Designing an antibody Fv against a bacterial aspartate dehydrogenase

Our target is a bacterial aspartate dehydrogenase, or possibly one domain of it.

Target sequence: MSKFRIPKTNSVPYDSDKQIAVIKCSICTGEQVAGFKSKEDGHFTEVMLIRDAKDLEMFKKMYKVTEVKKEY

Starting antibody Fv: VH: EVQLVESGAEVKKPGSSVKVSCKASGYTFTDYSIHWVRQAPGQGLEWMGGIVIGFDYTYYAQKFQGRVTITADESTSTAYMELSSLRSEDTAVYYCARVSLQPPLIMDVWGQGTTVTVSS VL: QSALTQPASVSGSLGQSVTISCTGTSSGGGSFKGVSWYQQHPGKAPNLMIYETDRASGVSNRFSGSKSGNTASLTISGLQAEDEADYYCSSVKYLFIFVFGGGTKLTVL

The predicted pose of the binder on its target:
């Protein structure tokens, strides 16, 4: 049985060669979720709820992302 | 050794506010978030909100939005939770816990808990 | 008020195994993922036991976690008296947004 480990907080969080940062927007709830979509198969990994501009700026800073496009 | 030490028990009247402190030691304070979880007598755990220390950034559970304020002081490695407009149903033990900024997102270290009693 | 459903109580005899379930709902945003399990003895803070299928440091291999569909399970084998406690599952809805199950009281007979 493996032991889990607490990862180091300043690791690079995503592979920009294989993933795209997007915001998925729910028309039903108005909820916006930032995350990463695979360029290969389109799988979306949810990361962070985006409630306002401060949430978006924090997502960009934490993951070193310059631009994020909305998707529905 | 990683520790979170909370302030002492409080007895408060309805309508007042309480501010609980959570002092961290044994690790780099800005590499984690601090979250607050409460537990009313005989009840389960309820997440209230948290702060991402290194980014000075807060999240609140919708139930507590407008009544809870979570802050941190990096110079003392201390997080704070202030709950206003207290009611009798706010009587609970209030825990702080740290969470890594990357998966696994777990509460791996907890404070000892602060008992807040709200009575008239 | 909990989005995660646990049985209120479970029991087992010394040396037996018990399983505690944690079922997520699909109401609200986010998926049922990042499930962790906490043990709480009376008067004490919760203590992290398991994340997904991985045990926290120092946790006995008698504790194991699993997940099937929208249900996560904590299995405790070889029950001992000190296992008598409350057990909570938790899920991360999004980064930094947590939800807890209602808790399960384990009684060791």
């Amino acid at each position: 049985m493996s032991k889990f480990r607490i990862p180091k907080t300043n690791s690079v969080p995503y592979d920009s060669d294989k993933q795209i940062a997007v915001i998925k927007c729910s028309i039903c709830t108005g909820e916006q979720v930032a995350g990463f979509k695979s360029k290969e198969d389109g799988h979306f990994t949810e990361v962070m709820l985006i409630r306002d501009a401060k949430d978006l700026e924090m997502f960009k800073k934490m993951y070193k992302v310059t631009e994020v496009k909305k998707e529905y | 050794e990683v520790q979170l030490v909370e302030s002492g028990a409080e007895v408060k009247k309805p309508g007042s506010s309480v501010k609980v402190s959570c002092k961290a030691s044994g690790y780099t304070f800005t590499d984690y978030s601090i979250h607050w979880v409460r537990q009313a007598p005989g009840q389960g755990l309820e997440w209230m909100g948290g702060i991402v220390i290194g980014f000075d950034y807060t999240y609140y559970a919708q139930k507590f939005q407008g009544r809870v304020t979570i802050t941190a002081d990096e110079s003392t490695s201390t997080a704070y939770m202030e709950l206003s407009s207290l009611r009798s149903e706010d009587t609970a033990v209030y825990y702080c816990a740290r969470v890594s900024l990357q998966p696994p997102l777990i509460m791996d270290v907890w404070g000892q808990g602060t008992t807040v009693t709200v009575s008239s | 008020q909990s989005a995660l459903t646990q049985p209120a109580s479970v029991s087992g005899s010394l040396g037996q195994s018990v399983t505690i379930s944690c079922t997520g709902t699909s109401s609200g945003g986010g998926s049922f993922k990042g499930v962790s399990w906490y043990q709480q003895h009376p008067g004490k803070a919760p203590n992290l036991m398991i994340y997904e299928t991985d045990r926290a440091s120092g946790v006995s291999n008698r504790f194991s976690g699993s997940k099937s569909g929208n249900t996560a399970s904590l299995t405790i084998s070889g029950l001992q008296a000190e296992d008598e406690a409350d057990y909570y599952c938790s899920s991360v809805k999004y980064l930094f947004i947590f939800v807890f199950g209602g808790g399960t009281k384990l009684t060791v007979l």

The site initially spans the target's N-terminal stretch, including F4 and I6, strand residues such as E46 to L49, the loop residue R51, and a helical surface from K54 to Y63. Binder residues carry HC or LC for heavy or light chain, and unprefixed residues belong to the target. Numbering is sequential along each chain.

Every structure and outcome here comes from comparing computed models, and none is measured. Each variant is built on and judged against the best design so far, called the reference.

Q: LC G29 has no stable target contact, while LC Y51 rests against F4. Would G to N at LC position 29, with Y to H at LC position 51, be a step backward?

A: No, the prediction is more like standing still, so the reference stays. The asparagine grazes T29 and E31, and the histidine lets go of F4.

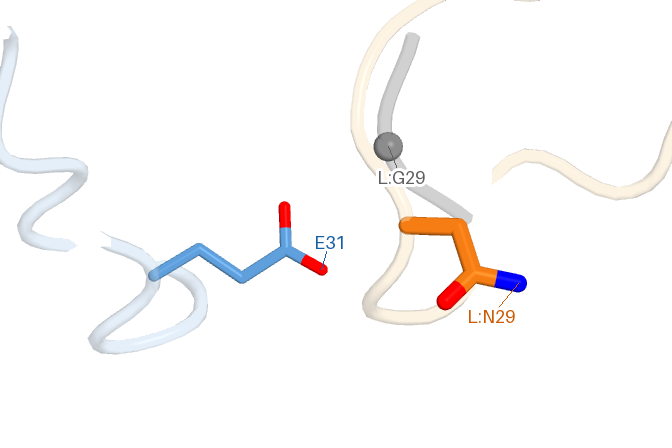
G to N at LC position 29 is shown with E31, the old side chain in gray, the new in orange and the target in blue. Only one of the repeated predictions is pictured each time, with dashes for its possible hydrogen bonds; the text follows the consensus of the predictions, so the two can differ.

Q: LC A56 also lies against F4. Can you tell me if A to S at LC position 56 compromises binding?

A: No, predicted binding is intact, though the edit is not kept. Serine only brushes F4, suggesting that this small contact contributes little.

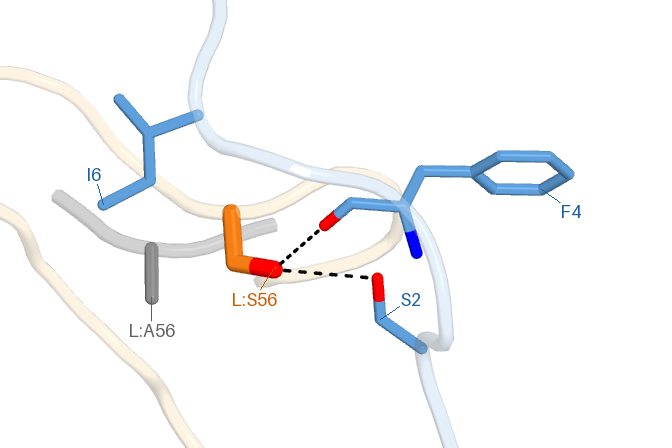
A to S at LC position 56 is shown with S2, F4 and I6.

Q: HC Y59 leans on M48 and R51, and HC P103 grazes P7. What would you expect from Y to D at HC position 59 with P to E at HC position 103?

A: Expect stronger binding, probably, and both edits carry forward. Aspartate forms a salt bridge with the positively charged R51, while glutamate still only grazes P7. The charge pair is a tempting explanation, but either edit could be responsible.

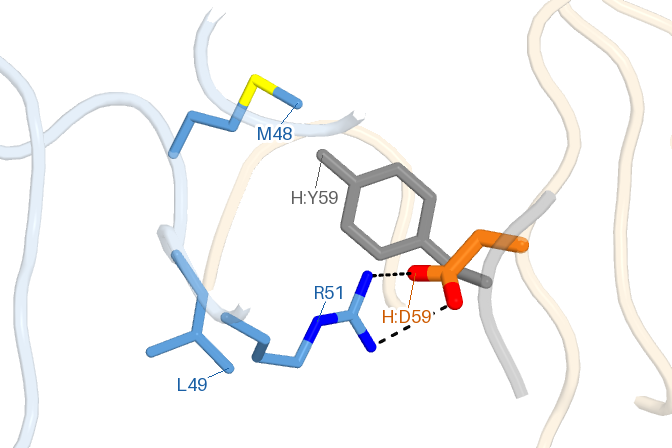
Y to D at HC position 59 is shown with M48, L49 and R51.

Q: LC K33 now lightly contacts E46. Would K to N at LC position 33 bind better or worse than the reference?

A: Worse, by prediction, so lysine stays. Asparagine finds no lasting contact, the binder shifts, and HC I106, LC L48 and LC A56 leave F4. A long, positive side chain near the acidic E46 may help orient the binder.

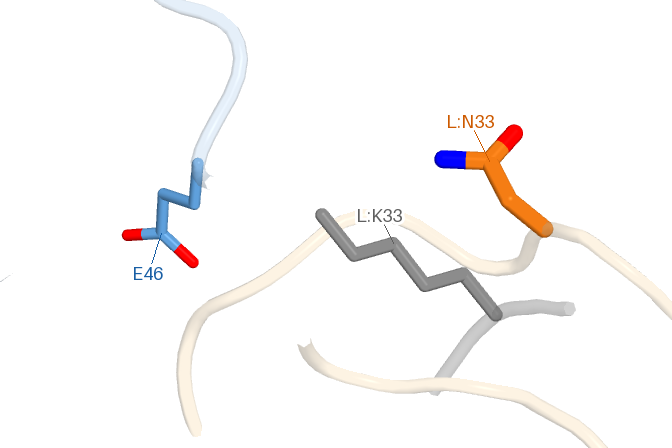
K to N at LC position 33 is shown with E46.

Q: HC T30 skims N10, and HC D59 pairs with R51. Is T to Q at HC position 30, with D to W at HC position 59, a gain in affinity?

A: No, predicted affinity is about unchanged, and neither is kept. Glutamine leaves N10, while tryptophan spreads over L49, R51 and D55 as the binder moves. Ring packing may compensate for the lost salt bridge.

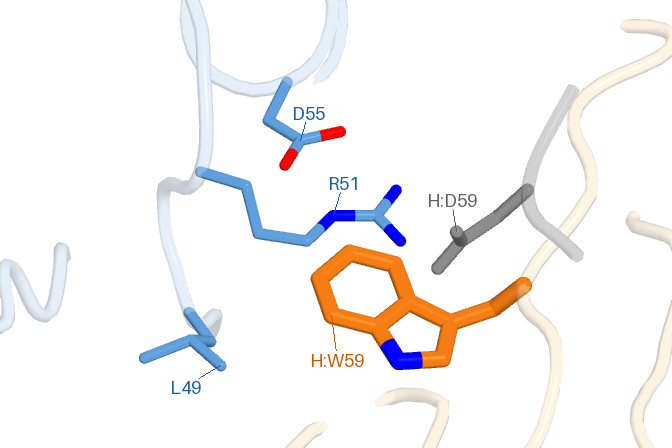
D to W at HC position 59 is shown with L49, R51 and D55.

Q: HC F55 nestles among N10, M58, K61 and M62, and LC D54 meets F4. Would F to K at HC position 55, with D to L at LC position 54, be a step backward?

A: Yes, predicted binding worsens greatly, and both are dropped. The binder cannot be placed reliably, so its new contacts are unknown. Lysine may be ill suited to two methionines and the positive K61, though the leucine could also matter.

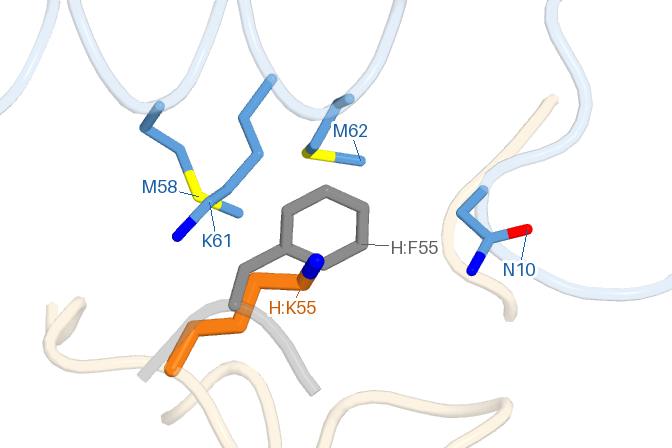
F to K at HC position 55 is shown with N10, M58, K61 and M62.

Q: LC G58 just reaches K3. Can you tell me if G to W at LC position 58 compromises binding?

A: No, modelled binding is much the same, and the reference stands. Despite its bulk, tryptophan also just reaches K3, so this position seems peripheral.

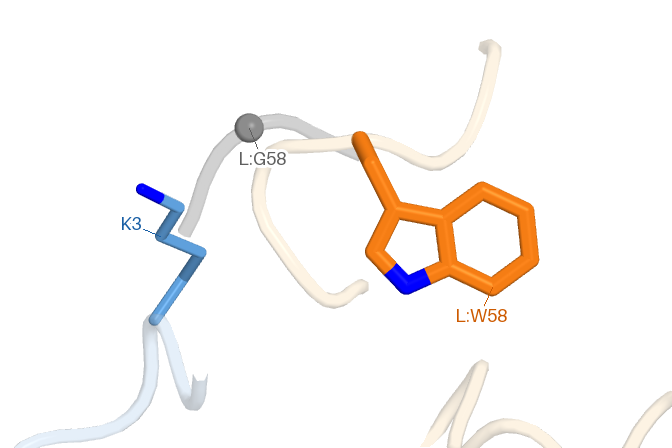
G to W at LC position 58 is shown with K3.

Q: HC Y57 covers M48, K54, D55 and M58, hydrogen bonding to R51 and D55, while HC Q102 rests on P7 and V12. What would you expect from Y to N at HC position 57 with Q to E at HC position 102?

A: Expect stronger binding, probably, and both join the reference. Asparagine retains the D55 hydrogen bond and M58 contact, while glutamate has no stable partner. The binder shifts, shedding several F4 contacts. HC D56 gains a backbone hydrogen bond and salt bridge to K54, and LC G30 a backbone hydrogen bond to E46. The smaller asparagine may let its loop settle against the helix.

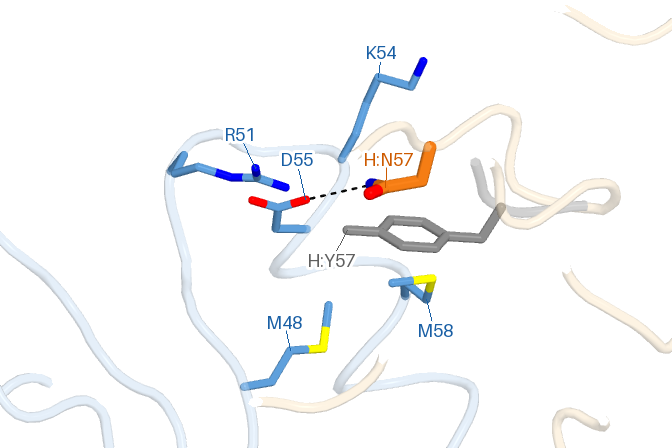
Y to N at HC position 57 is shown with M48, R51, K54, D55 and M58.

Q: Given that backbone bond from LC G30 to E46, would G to H at LC position 30 bind better or worse?

A: Neither; the prediction is about the same, and glycine stays. Histidine merely brushes E46, so the bond appears dispensable.

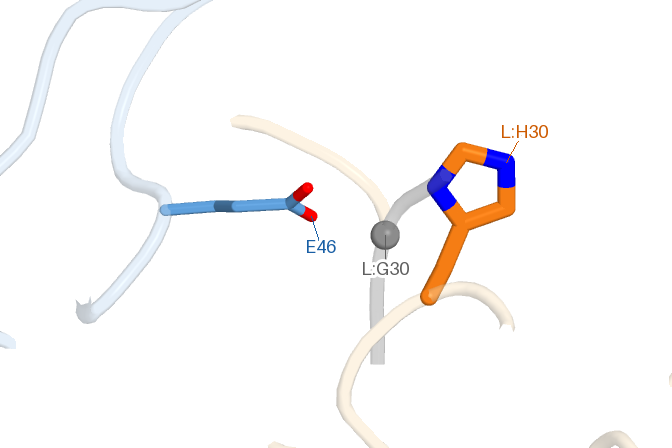
G to H at LC position 30 is shown with E46.

Q: HC D59 still forms its salt bridge with R51. Is D to Y at HC position 59 a gain-of-affinity substitution?

A: Yes, predicted affinity improves greatly, and the original tyrosine returns to the reference. It lies against R51, and HC N57 gains a hydrogen bond to the K54 backbone, although the HC D56 salt bridge and LC G30 bond disappear. An aromatic ring may suit arginine's flat, charged end in this setting. The earlier gain could therefore have come from HC E103, or the preference may have changed with HC N57.

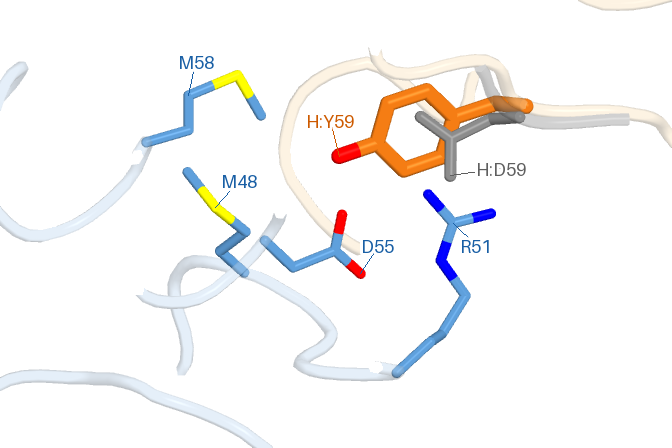
D to Y at HC position 59 is shown with M48, R51, D55 and M58.

Q: LC A56 sits against F4, and LC K93 has no stable partner. Would A to L at LC position 56, with K to R at LC position 93, be a step backward?

A: No, a predicted step forward, and both are kept. Leucine loses touch with the target, while arginine forms a salt bridge with E46. Its longer reach and forked tip may allow a pairing that lysine misses.

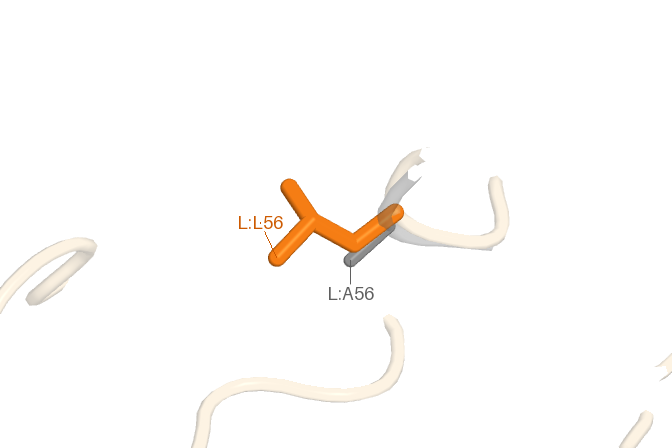
A to L at LC position 56 is shown with the old binder laid onto the new pose and no target residue close enough to draw.

Q: HC F55 contacts M58 and K61, while HC N57 touches K54 and M58 and hydrogen bonds to D55 and the K54 backbone. Does F to Y at HC position 55, with N to Y at HC position 57, compromise binding?

A: Yes, predicted binding is badly compromised, and neither is kept. HC Y55 adds M62, and HC Y57 adds M48 but loses K54. The binder shifts, breaking backbone hydrogen bonds from HC D56 to K54 and HC T58 to R51. Extra bulk may unseat the loop.

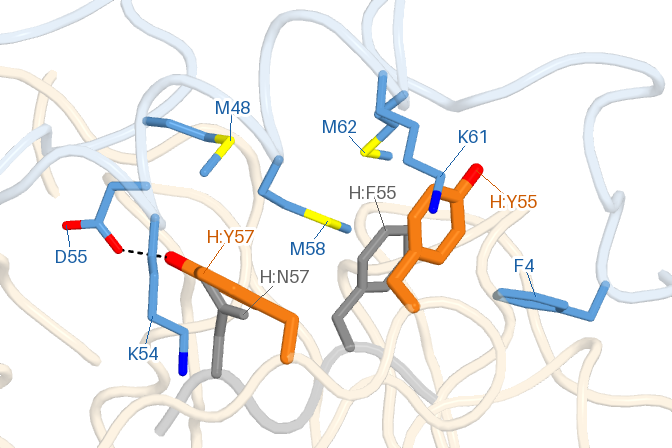
N to Y at HC position 57 and F to Y at HC position 55 are shown with M48, K54, D55, M58, K61 and M62.

Q: HC Y59 lies against R51. What would you expect from Y to F at HC position 59?

A: Expect roughly unchanged binding, so tyrosine stays. Phenylalanine contacts R51 and also M58, suggesting that the ring matters more than the hydroxyl.

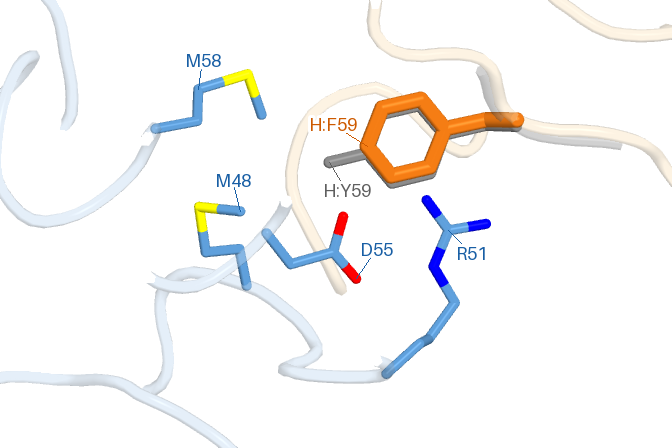
Y to F at HC position 59 is shown with M48, R51, D55 and M58.

Q: HC D56 hydrogen bonds through its backbone to K54, and LC F96 presses on M58 and M62. Would D to Y at HC position 56, with F to T at LC position 96, bind better or worse?

A: Far worse in the model, and both are discarded. Tyrosine only skims K54, threonine reaches neither methionine, and the binder slips from S11 and V12. Lost hydrophobic packing and the lost hydrogen bond are both plausible causes.

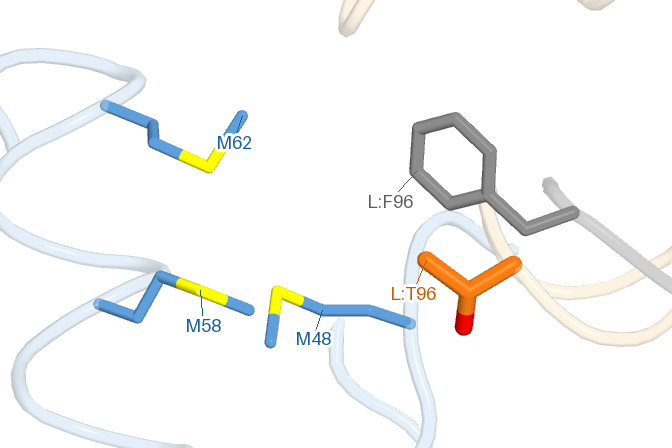
F to T at LC position 96 is shown with M48, M58 and M62.

Q: HC L101 grazes M62, while LC K33 rests on V12 and hydrogen bonds to the E46 backbone. Is L to F at HC position 101, with K to L at LC position 33, a gain in affinity?

A: No, it reduces predicted affinity, and the reference stands. Phenylalanine settles on M62 and leucine on I6, while the binder shifts and HC L105 leaves S11 and V12. Leucine's side chain cannot donate lysine's hydrogen bond, which may explain part of the loss.

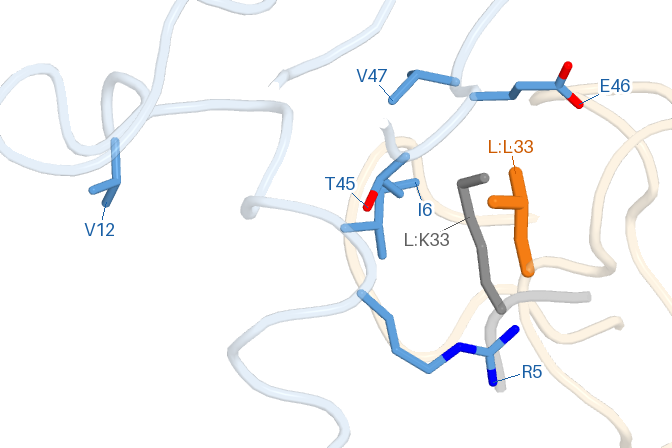
K to L at LC position 33 is shown with I6, V12 and E46.

Q: HC N57 engages K54, D55 and M58, and HC E102 brushes N10. Would N to Y at HC position 57, with E to Q at HC position 102, be a step backward?

A: Yes, predicted binding worsens sharply, so neither is kept. Tyrosine contacts M48, K54, D55 and M58 but lacks the bond to the K54 backbone, and glutamine grazes R5 and K8. The binder moves off S11 and V12. This again suggests that HC position 57 prefers asparagine, although no variant changes it alone.

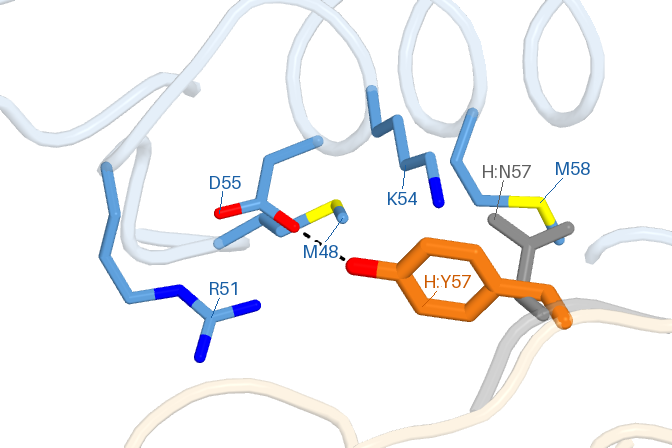
N to Y at HC position 57 is shown with M48, R51, K54, D55 and M58, the old binder laid onto the new pose.

Q: HC L101 grazes M62, and LC R93 pairs with E46. Does L to Y at HC position 101, with R to E at LC position 93, compromise binding?

A: Yes, computed binding is severely compromised, and both are dropped. Tyrosine lies on M62, glutamate has no stable contact, and the shifted binder loses its HC L105 and LC K33 packing around V12. Repulsion between the new glutamate and E46 may contribute.

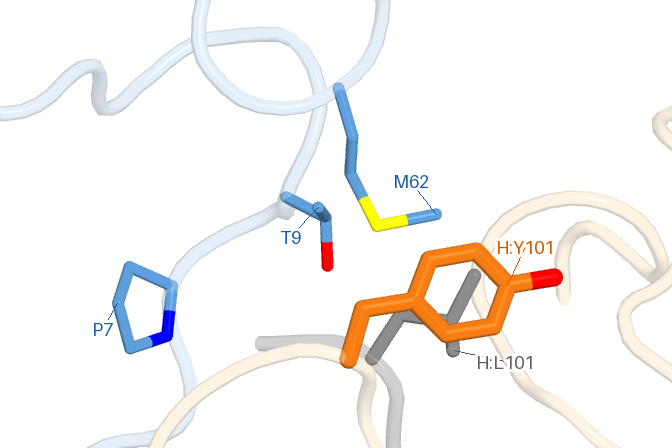
L to Y at HC position 101 is shown with P7, T9 and M62.

Q: HC S33 has no lasting target contact, and LC R93 pairs with E46. What would you expect from S to I at HC position 33 with R to K at LC position 93?

A: Expect weaker binding, likely, so the reference stays. Neither new residue holds the target, and HC L105 and LC K33 leave V12. Positive charge alone seems insufficient for the E46 salt bridge, though isoleucine may share the blame for the decline.

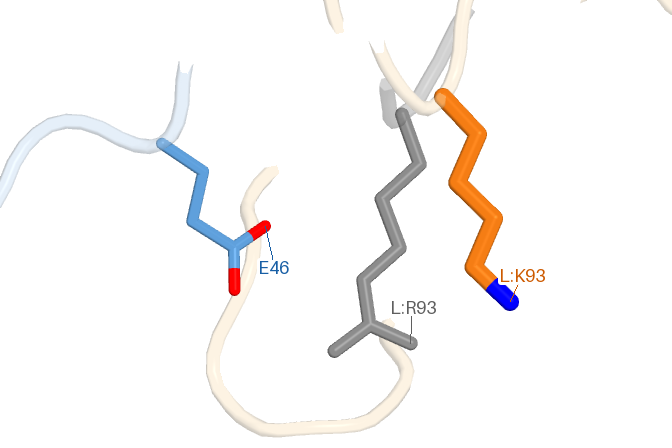
R to K at LC position 93 is shown with E46.

The best design overall is the variant that introduces LC L56 and LC R93, and it is predicted to bind far better than the start. It also carries HC N57, HC E102 and HC E103, with HC position 59 back at tyrosine.

Final sequence: VH: EVQLVESGAEVKKPGSSVKVSCKASGYTFTDYSIHWVRQAPGQGLEWMGGIVIGFDNTYYAQKFQGRVTITADESTSTAYMELSSLRSEDTAVYYCARVSLEEPLIMDVWGQGTTVTVSS VL: QSALTQPASVSGSLGQSVTISCTGTSSGGGSFKGVSWYQQHPGKAPNLMIYETDRLSGVSNRFSGSKSGNTASLTISGLQAEDEADYYCSSVRYLFIFVFGGGTKLTVL

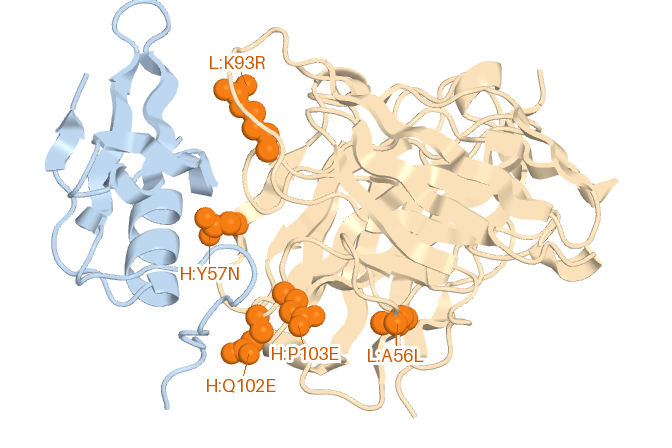
The whole final complex is shown with the target pale blue, the binder pale orange and side chains that differ from the start as orange spheres.

So what does this target want? Along its helix and at R51, the predictions favor a closely seated second HC binding loop. That means phenylalanine at HC position 55 against M58 and K61, a compact asparagine at HC position 57 bonding to K54 and D55, and tyrosine or phenylalanine at HC position 59 against R51. The backbones of HC D56 and HC T58 add hydrogen bonds.

Around the strands, the predictions favor lysine at LC position 33 and arginine at LC position 93, both engaging E46. Large nonpolar surfaces complete the modelled interface: LC Y94 on V33 and L49, LC L95 on V47 with a backbone hydrogen bond, LC F96 on M58 and M62, and HC L105 on S11 and V12. Contact with F4 appears optional.

The predictions argue against replacing LC K33 with asparagine or leucine. Less directly, since these edits come paired with others, they disfavor lysine at HC position 55, tyrosine at HC position 57, glutamate or lysine at LC position 93, and a small polar residue at LC position 96. Extra packing on M62 does not rescue variants that give up the favored contacts.